Interviewer: What surface of the target does the binder cover?

Designer: Mostly a stretch of beta strands, where exposed tryptophans and a leucine lie among charged and polar side chains, many of them arginines. The target is Excinuclease ABC subunit B from Paracoccaceae, possibly just one domain of it, and the design is a 65-residue minibinder with two helices.

Interviewer: The target sequence is: MRLALASLAALALLAACGTPQEQCIYRATRETQNLERLLAEVEGNLARGYAWESYEVPVTRWEVCGTRTITRPNGTVIEKPERCLVEDTITRQRQIAIDPGAEERKAAGLRAKIRAIGPQMRANIAACKATYPE

The binder starts as: SLREVWFALERQRDSIDEQLRIVKREILAAGDEKKDKAKDVFDSLSRQLRSVFKALAIVRELMNS

Co-folded model of the target and the binder:
Amino acid sequence: MRLALASLAALALLAACGTPQEQCIYRATRETQNLERLLAEVEGNLARGYAWESYEVPVTRWEVCGTRTITRPNGTVIEKPERCLVEDTITRQRQIAIDPGAEERKAAGLRAKIRAIGPQMRANIAACKATYPE
Amino acid sequence: SLREVWFALERQRDSIDEQLRIVKREILAAGDEKKDKAKDVFDSLSRQLRSVFKALAIVRELMNS
């Protein structure tokens, strides 16, 4: 009974973070999922007629970096936050031109790669199910 | 169009960026009392900029759909 409860608790934890089989399948399919995301981006560029480019811009912001002491008129001494400039970056987006022919070739290459890795991915999924039966 | 909204938001962002640069120069040159007031203006502009970034993200999502 205690071994059965411990086994059930272990299964519940794995269900919350993914079962061993689900984790195996995730690793086996990750490359295909990444290629499919890239293909969706390229197909979106073709449909819109432009691409998105991310770039970083340096910015400054005020951050608490210490305290300073202020004496009030009644002689009371208080501490006030001291704010300092801190360098940071933000990510911005811009639209950029595409070459539709080059973008179409990228889409074709991604589709071909997804097809080419499909048999190995399916074999790896089958191995996951054999290794971690559920 | 959504593209016109995007460029209008970019112009607003760029205007706030310029205001932040001006206020930063004023803070660096100011005495202690004026510095605290100018830091509050800087913080207000930074919040406005964050709002514009959120709006840009929404418009970008709509343009991608």
């Amino acid at each position: 009974m205690r071994l059965a409860l411990a086994s059930l608790a272990a299964l519940a934890l794995l269900a919350a973070c993914g079962t061993p089989q689900e984790q195996c399948i995730y690793r086996a399919t990750r490359e295909t999922q990444n290629l499919e995301r890239l293909l969706a981006e390229v197909e979106g560029n073709l449909a819109r007629g432009y691409a998105w480019e991310s770039y970083e811009v340096p910015v400054t912001r005020w951050e608490v970096c210490g305290t300073r002491t202020i004496t009030r008129p009644n002689g009371t001494v208080i501490e006030k936050p001291e704010r300092c400039l801190v360098e940071d970056t933000i990510t911005r987006q811009r639209q950029i031109a595409i070459d539709p022919g080059a973008e179409e070739r990228k889409a074709a290459g991604l589709r071909a790669k997804i097809r080419a890795i499909g048999p190995q991915m399916r074999a790896n999924i089958a191995a996951c199910k054999a290794t971690y039966p559920e | 169009s959504l593209r016109e909204v995007w460029f209008a938001l970019e112009r607003q962002r760029d205007s706030i960026d310029e205001q932040l640069r001006i206020v930063k120069r004023e803070i660096l040159a100011a005495g202690d009392e004026k510095k605290d007031k100018a830091k509050d203006v800087f913080d207000s502009l930074s919040r406005q900029l964050r709002s514009v970034f959120k709006a840009l993200a929404i418009v970008r999502e709509l343009m991608n759909s």

What is the evidence for how they interact?

Designer: Every structure and binding effect here is computed rather than measured.

Interviewer: Each swap goes into the current lead, the best binder so far. Does Phe7→Asn undermine what the starting design does well?

Designer: Yes, the prediction is far worse. Phe7, on the binder's first helix, only grazes target Gln95, yet with asparagine the binder cannot be placed reliably. That slight contact doesn't explain so large a loss.

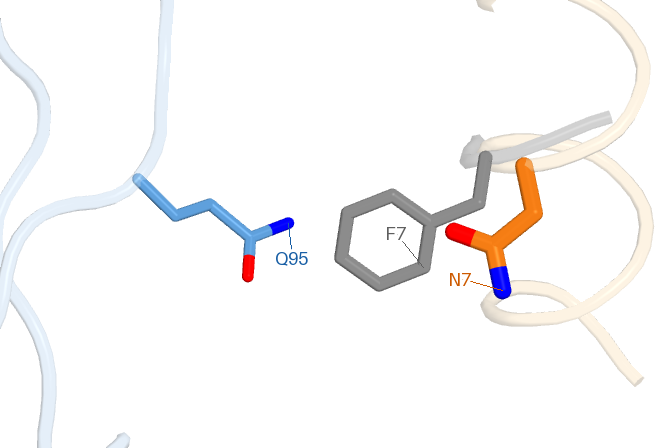
Phe7→Asn near target Gln95, overlaid on the earlier pose, with the old side chain gray, the new one orange and target residues blue. The close-ups each come from a single predicted structure, whose polar contacts are dashed; the text counts only contacts that most of the models share.

Interviewer: How does Asn64→Tyr alter the interaction?

Designer: The predicted interaction is greatly diminished. Asn64, at the end of the second helix, hydrogen-bonds to target Arg48 and Trp52, and the mutant has no dependable binding arrangement. A long aromatic side chain probably cannot reproduce the small amide's bonding geometry.

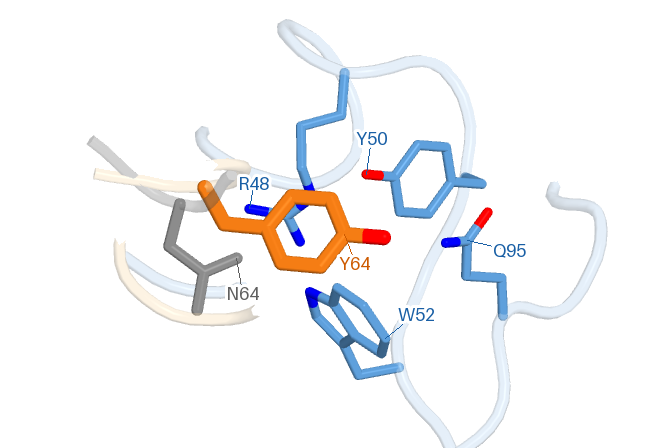
Asn64→Tyr on the earlier pose, with target Arg48, Tyr50, Trp52 and Gln95.

Interviewer: Is Asp40→Trp an upgrade or a downgrade?

Designer: A large predicted downgrade. Asp40 on the second helix forms a salt bridge with target Arg83; with tryptophan, the binder's placement becomes uncertain. A bulky, uncharged ring may be a poor match for this positive patch.

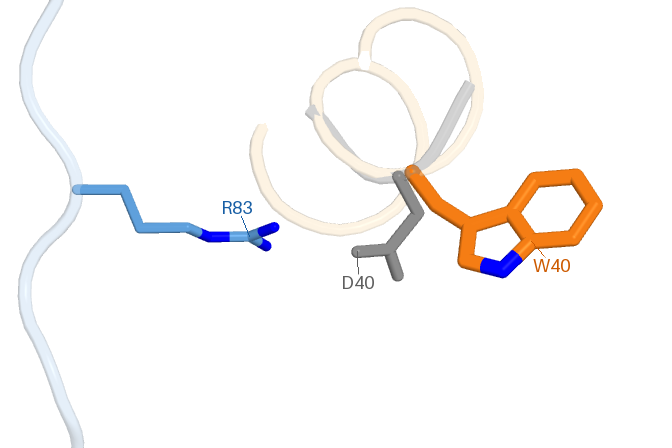
Asp40→Trp on the earlier pose, beside target Arg83.

Interviewer: How's binding affected by Ala38→Leu?

Designer: Very negatively, in the prediction. Ala38 on the second helix has no consistent target contact, and the mutant yields no convincing complex. Leucine might disturb how the binder's own helices fit together, but the contacts offer no explanation.

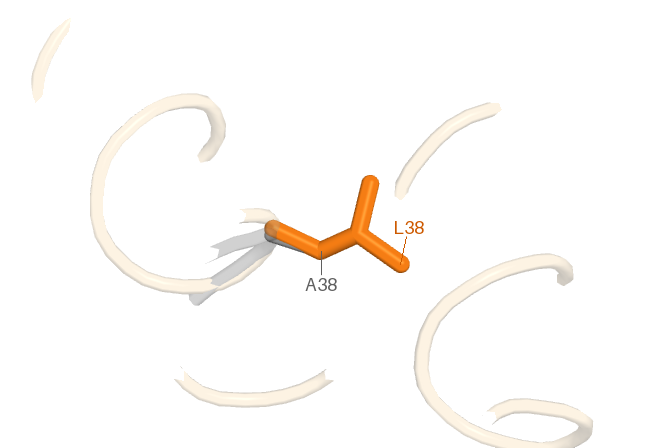
Ala38→Leu on the earlier pose, with no target residue close enough to draw.

Interviewer: Does Asp43→Gln undermine the current lead?

Designer: Yes, predicted binding falls sharply. Asp43, also on the second helix, pairs with target Arg83, and the mutant has no reliable fit. Glutamine is polar but longer and neutral, so charge or reach may matter. The starting design remains the lead.

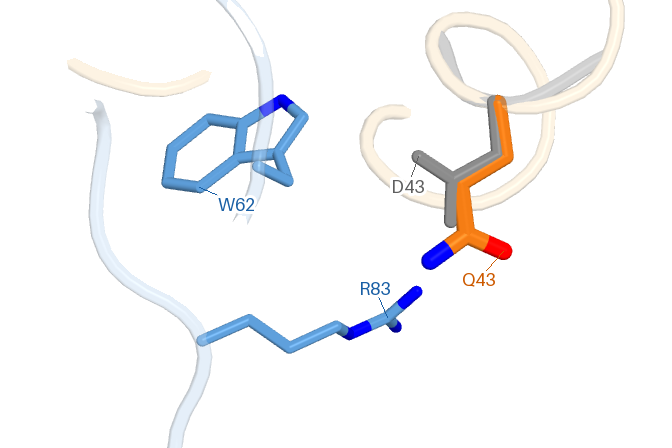
Asp43→Gln on the earlier pose, with target Trp62 and Arg83.

Interviewer: Tell me how Arg13→Gln alters the interaction.

Designer: The predicted interaction is greatly enhanced. Arg13 on the first helix lies against target Arg92, putting positive charges together. Glutamine keeps the packing and adds a hydrogen bond to that arginine, plausibly turning repulsion into attraction. Although binder Phe53 loses its packing against target Ile90, this mutant becomes the current lead.

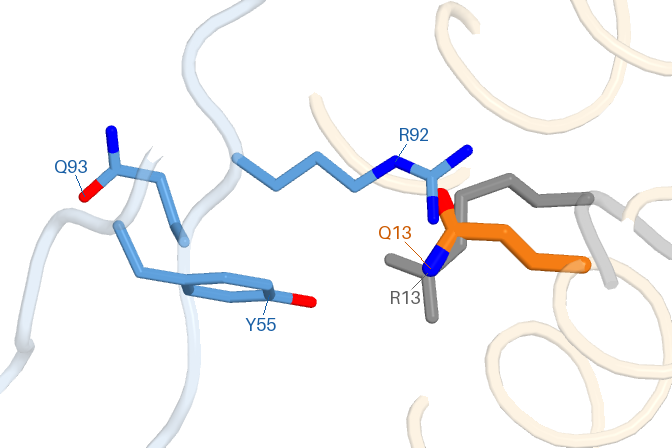
Arg13→Gln with target Tyr55, Arg92 and Gln93.

Interviewer: For binding, is Met63→Leu an upgrade or a downgrade?

Designer: A predicted upgrade, and it is carried forward. Both side chains rest against target Trp52 from the end of the second helix, and binder Phe7 now settles against target Gln95. Leucine is less flexible than methionine and may offer the ring a steadier hydrophobic surface.

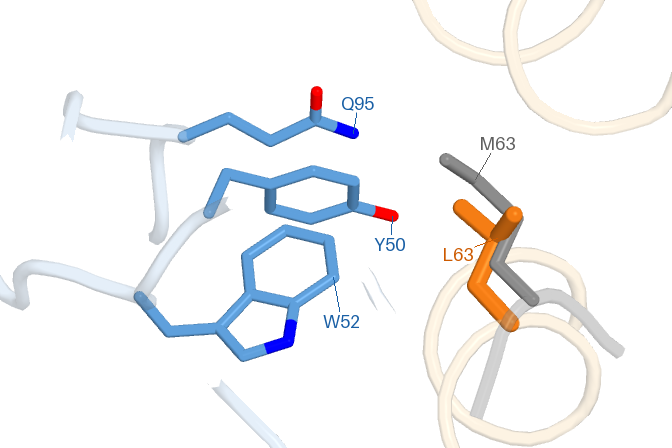
Met63→Leu with target Tyr50, Trp52 and Gln95.

Interviewer: How's binding affected by Phe7→Ala?

Designer: Negatively, as modelled, so phenylalanine stays. Alanine gives up the contact with target Gln95, and binder Asn64 loses its hydrogen bond to target Arg48. The ring may help seat this whole end of the binder.

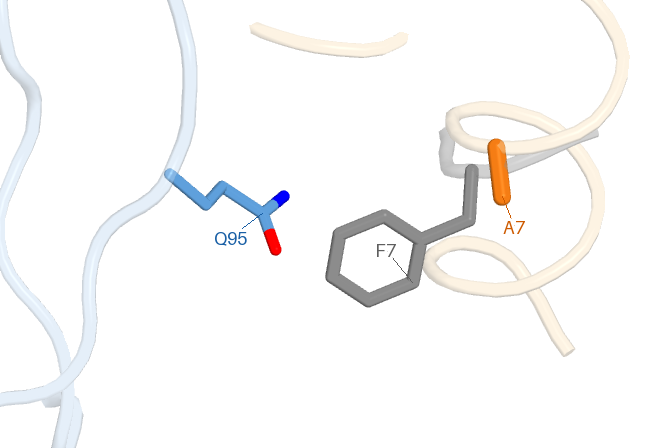
Phe7→Ala beside target Gln95.

Interviewer: Does Lys39→Phe undermine what the current lead does well?

Designer: No, it is predicted to build on it. Lys39 on the second helix leans on target Trp62, whereas phenylalanine also covers target Arg83, Cys84 and Leu85. Binder Ile27 and Leu28 gain packing against that leucine, and binder Asp36 gains a salt bridge to target Arg68. The ring seems to fill a largely nonpolar patch better than lysine. This is the new lead.

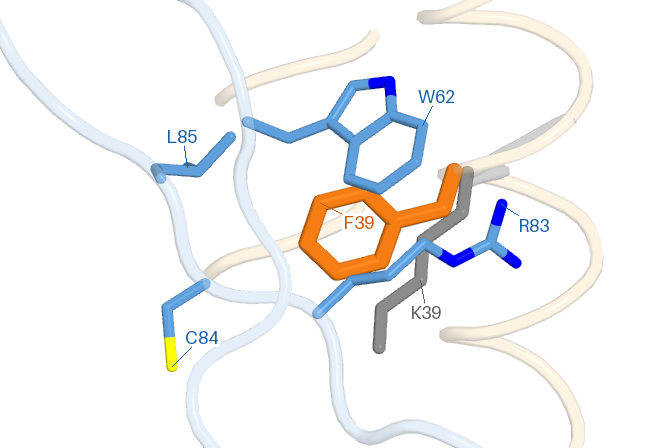
Lys39→Phe with target Trp62, Arg83, Cys84 and Leu85, the old binder overlaid on the new pose.

Interviewer: What does Trp6→Val do to the interaction?

Designer: It greatly diminishes it, by prediction. Trp6 on the first helix spans target Trp52 and Gln93, while valine meets target Gln95 instead. New contacts appear elsewhere, but hydrogen bonds from binder Arg3 to target Gln95 and binder Gln13 to target Arg92 disappear. Valine is probably too small to replace the broad ring.

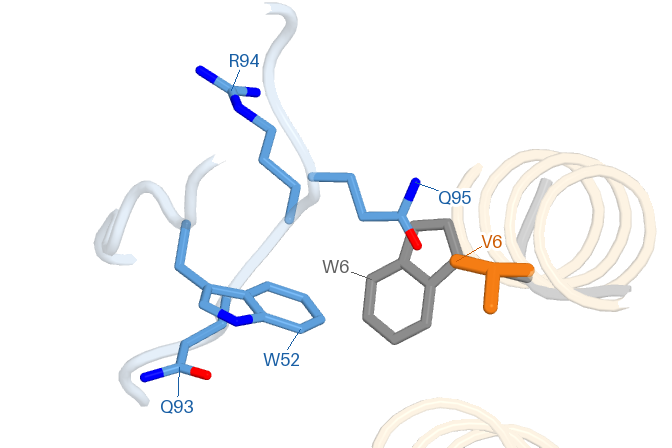
Trp6→Val with target Trp52, Gln93, Arg94 and Gln95.

Interviewer: Is Phe39→Ile an upgrade or a downgrade?

Designer: Neither; a sideways move in predicted binding. Isoleucine keeps target Trp62 and Arg83 but lets go of Cys84 and Leu85. Binder Ile27 shifts from target Leu85 to Trp62, and binder Asp43 pairs with target Arg83, which may compensate. An aromatic ring appears optional, though the lead keeps it.

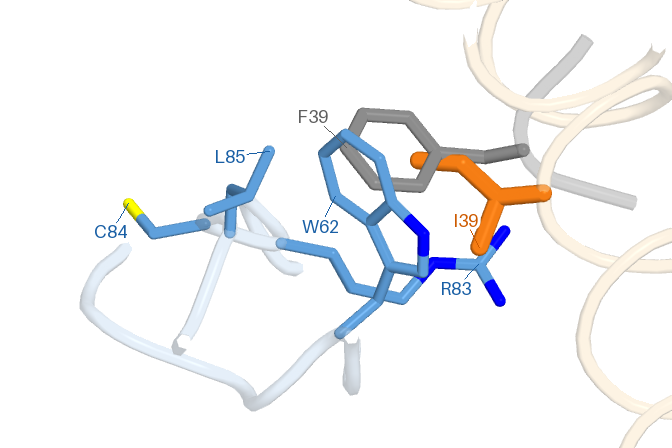
Phe39→Ile with target Trp62, Arg83, Cys84 and Leu85.

Interviewer: How's binding affected by Asp32→Ala?

Designer: It isn't, really, in the prediction. At the start of the second helix, either residue only brushes target Arg68, so this charge seems to contribute little. The lead is unchanged.

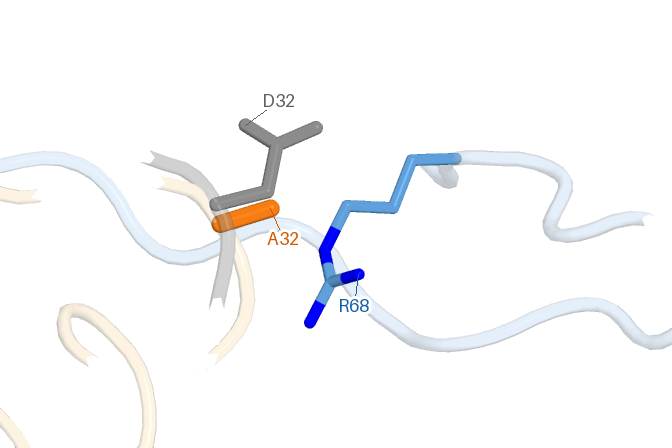
Asp32→Ala near target Arg68.

Interviewer: Does Lys24→Arg undermine the current lead?

Designer: No, it is predicted to keep pace, without replacing it. From the first helix, both residues lie against target Thr60, hydrogen-bond to it and form a salt bridge with target Glu87. Arginine also reaches target Leu85, while neighbouring contacts are traded. Either long, positive side chain appears to serve.

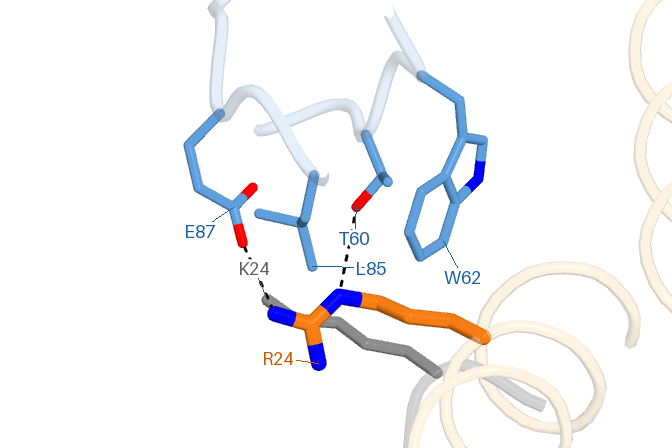
Lys24→Arg with target Thr60, Trp62, Leu85 and Glu87.

Interviewer: How does Arg60→Met alter the interaction?

Designer: It leaves the modelled interaction essentially unaltered, so arginine stays. Late in the second helix, both side chains lie along target Trp52 and Gln93. That suggests the position depends more on a long packing surface than on charge.

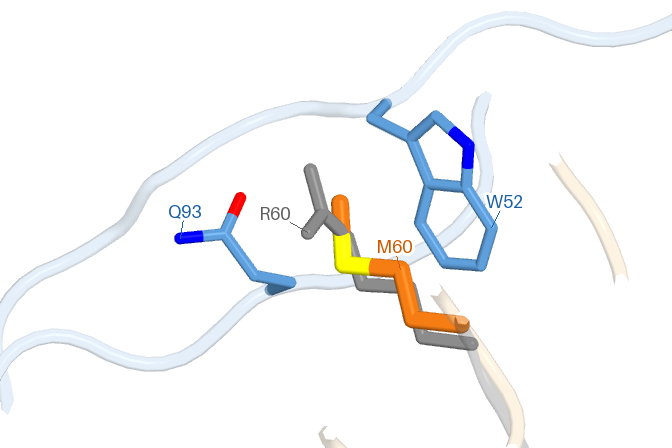
Arg60→Met with target Trp52 and Gln93.

Interviewer: Asp40→Glu: upgrade or downgrade?

Designer: Neither, according to the prediction, and it isn't adopted. Glutamate loses the salt bridge to target Arg83 and finds no lasting partner, but binder Asp43 picks up that arginine. So this particular bridge looks dispensable, and the tryptophan result may reflect bulk or the loss of local negative charge.

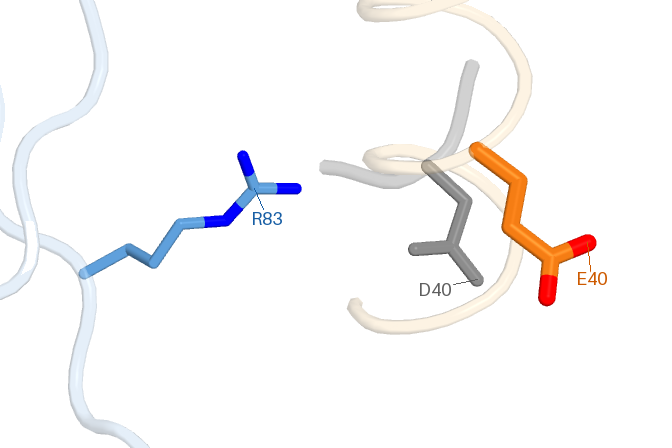
Asp40→Glu beside target Arg83.

Interviewer: How's binding affected by Trp6→Asn?

Designer: Negatively, by a wide computed margin. Where tryptophan covers target Trp52 and Gln93, asparagine only skims Trp52 and Gln95. Binder Arg60 gains a hydrogen bond to the backbone of target Gln93, but binder Gln13 loses its bond to target Arg92. A small amide apparently offers too little surface.

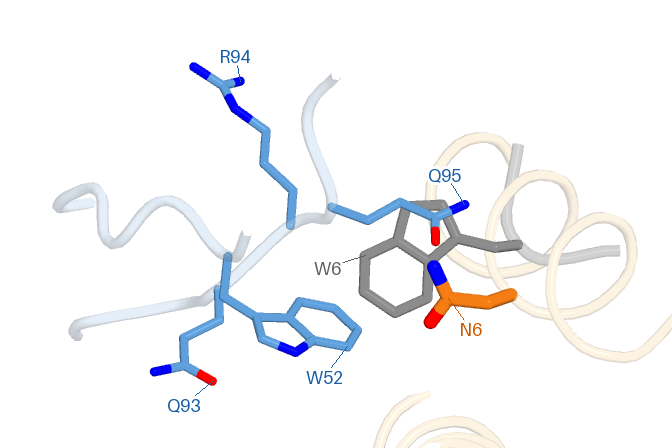
Trp6→Asn with target Trp52, Gln93, Arg94 and Gln95.

Interviewer: Does Trp6→His undermine what the current lead does well?

Designer: Yes, predicted binding drops, though less than with valine or asparagine. Histidine makes only glancing contact with target Trp52 and Gln95, and binder Arg3 loses its contact with target Tyr50 and its bond to Gln95. A smaller flat ring may preserve part of tryptophan's role, but the contacts don't clearly explain the milder loss.

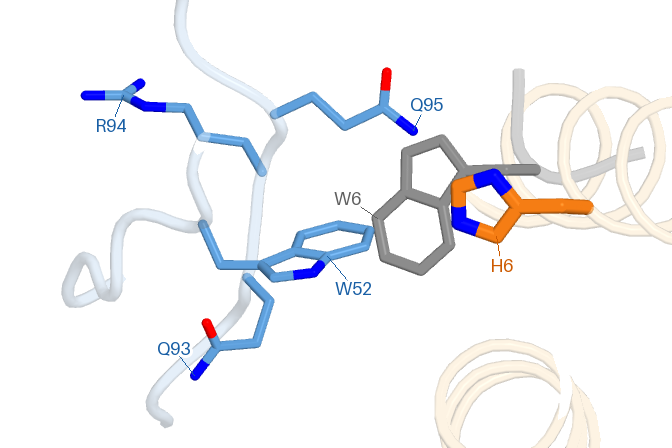
Trp6→His with target Trp52, Gln93, Arg94 and Gln95.

Interviewer: Tell me how Lys24→Leu alters the interaction.

Designer: The predicted interaction is severely diminished, with no trustworthy placement of the binder. Leucine can supply neither lysine's hydrogen bond to target Thr60 nor its salt bridge to target Glu87. Since arginine keeps both and is tolerated, the charged tip probably matters.

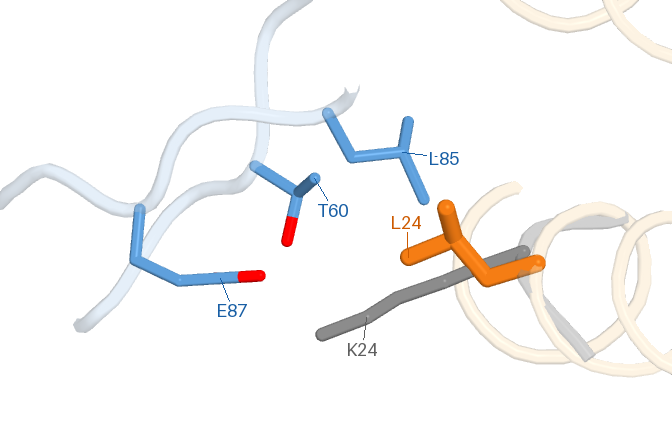
Lys24→Leu on the earlier pose, with target Thr60, Leu85 and Glu87.

Interviewer: Is Phe53→Ile an upgrade or a downgrade?

Designer: Neither; expected binding is about the same, and the lead stands. Phe53 on the second helix now only grazes target Thr91, and isoleucine similarly grazes target Ile90. Binder Phe42 loses contact with target Leu85 at no evident cost. Position 53 looks peripheral.

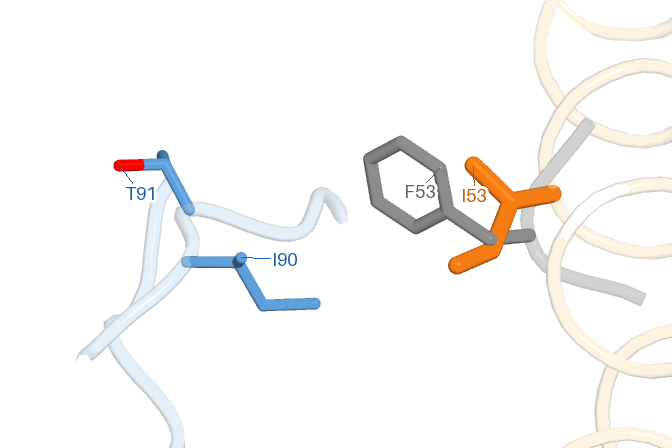
Phe53→Ile with target Ile90 and Thr91.

Interviewer: Which design comes out best overall?

Designer: The one carrying Arg13→Gln, Met63→Leu and Lys39→Phe. It is predicted to bind far better than the start, with a confidently modelled interface.

Its sequence is: SLREVWFALERQQDSIDEQLRIVKREILAAGDEKKDKAFDVFDSLSRQLRSVFKALAIVRELLNS

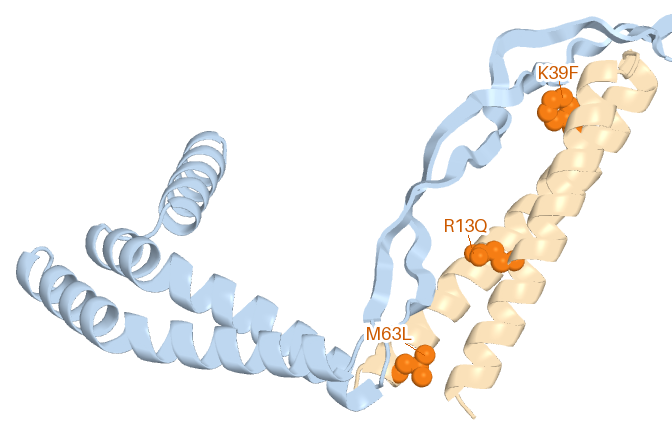
The whole final complex, with the target pale blue, the binder pale orange and side chains that differ from the start as orange spheres.

Interviewer: So what does this target want from a binder?

Designer: The predictions favor hydrophobic cover for its exposed tryptophans. Around target Trp52 and Gln95, that means binder Trp6, Phe7 and Leu63, a long side chain such as arginine or methionine at 60, and Asn64 for hydrogen bonds. Around target Trp62 and Leu85, they favor phenylalanine or isoleucine at binder position 39, alongside Phe42.

They also favor matching the target's charges. Target Arg92 is met by the binder's neutral Gln13 and acidic Asp17, target Glu87 by lysine or arginine at binder position 24, and target Arg68 and Arg83 by an acidic cluster at binder positions 36, 40 and 43. The roles of binder Asp17, Asp36 and Phe42 rest on modelled contacts alone, while positions 32 and 53 show some latitude.

On the binder, the predictions argue against shrinking Trp6 or Phe7, placing a positive charge at 13, removing the charge at 24 or 43, and putting bulky side chains at 38, 40 or 64.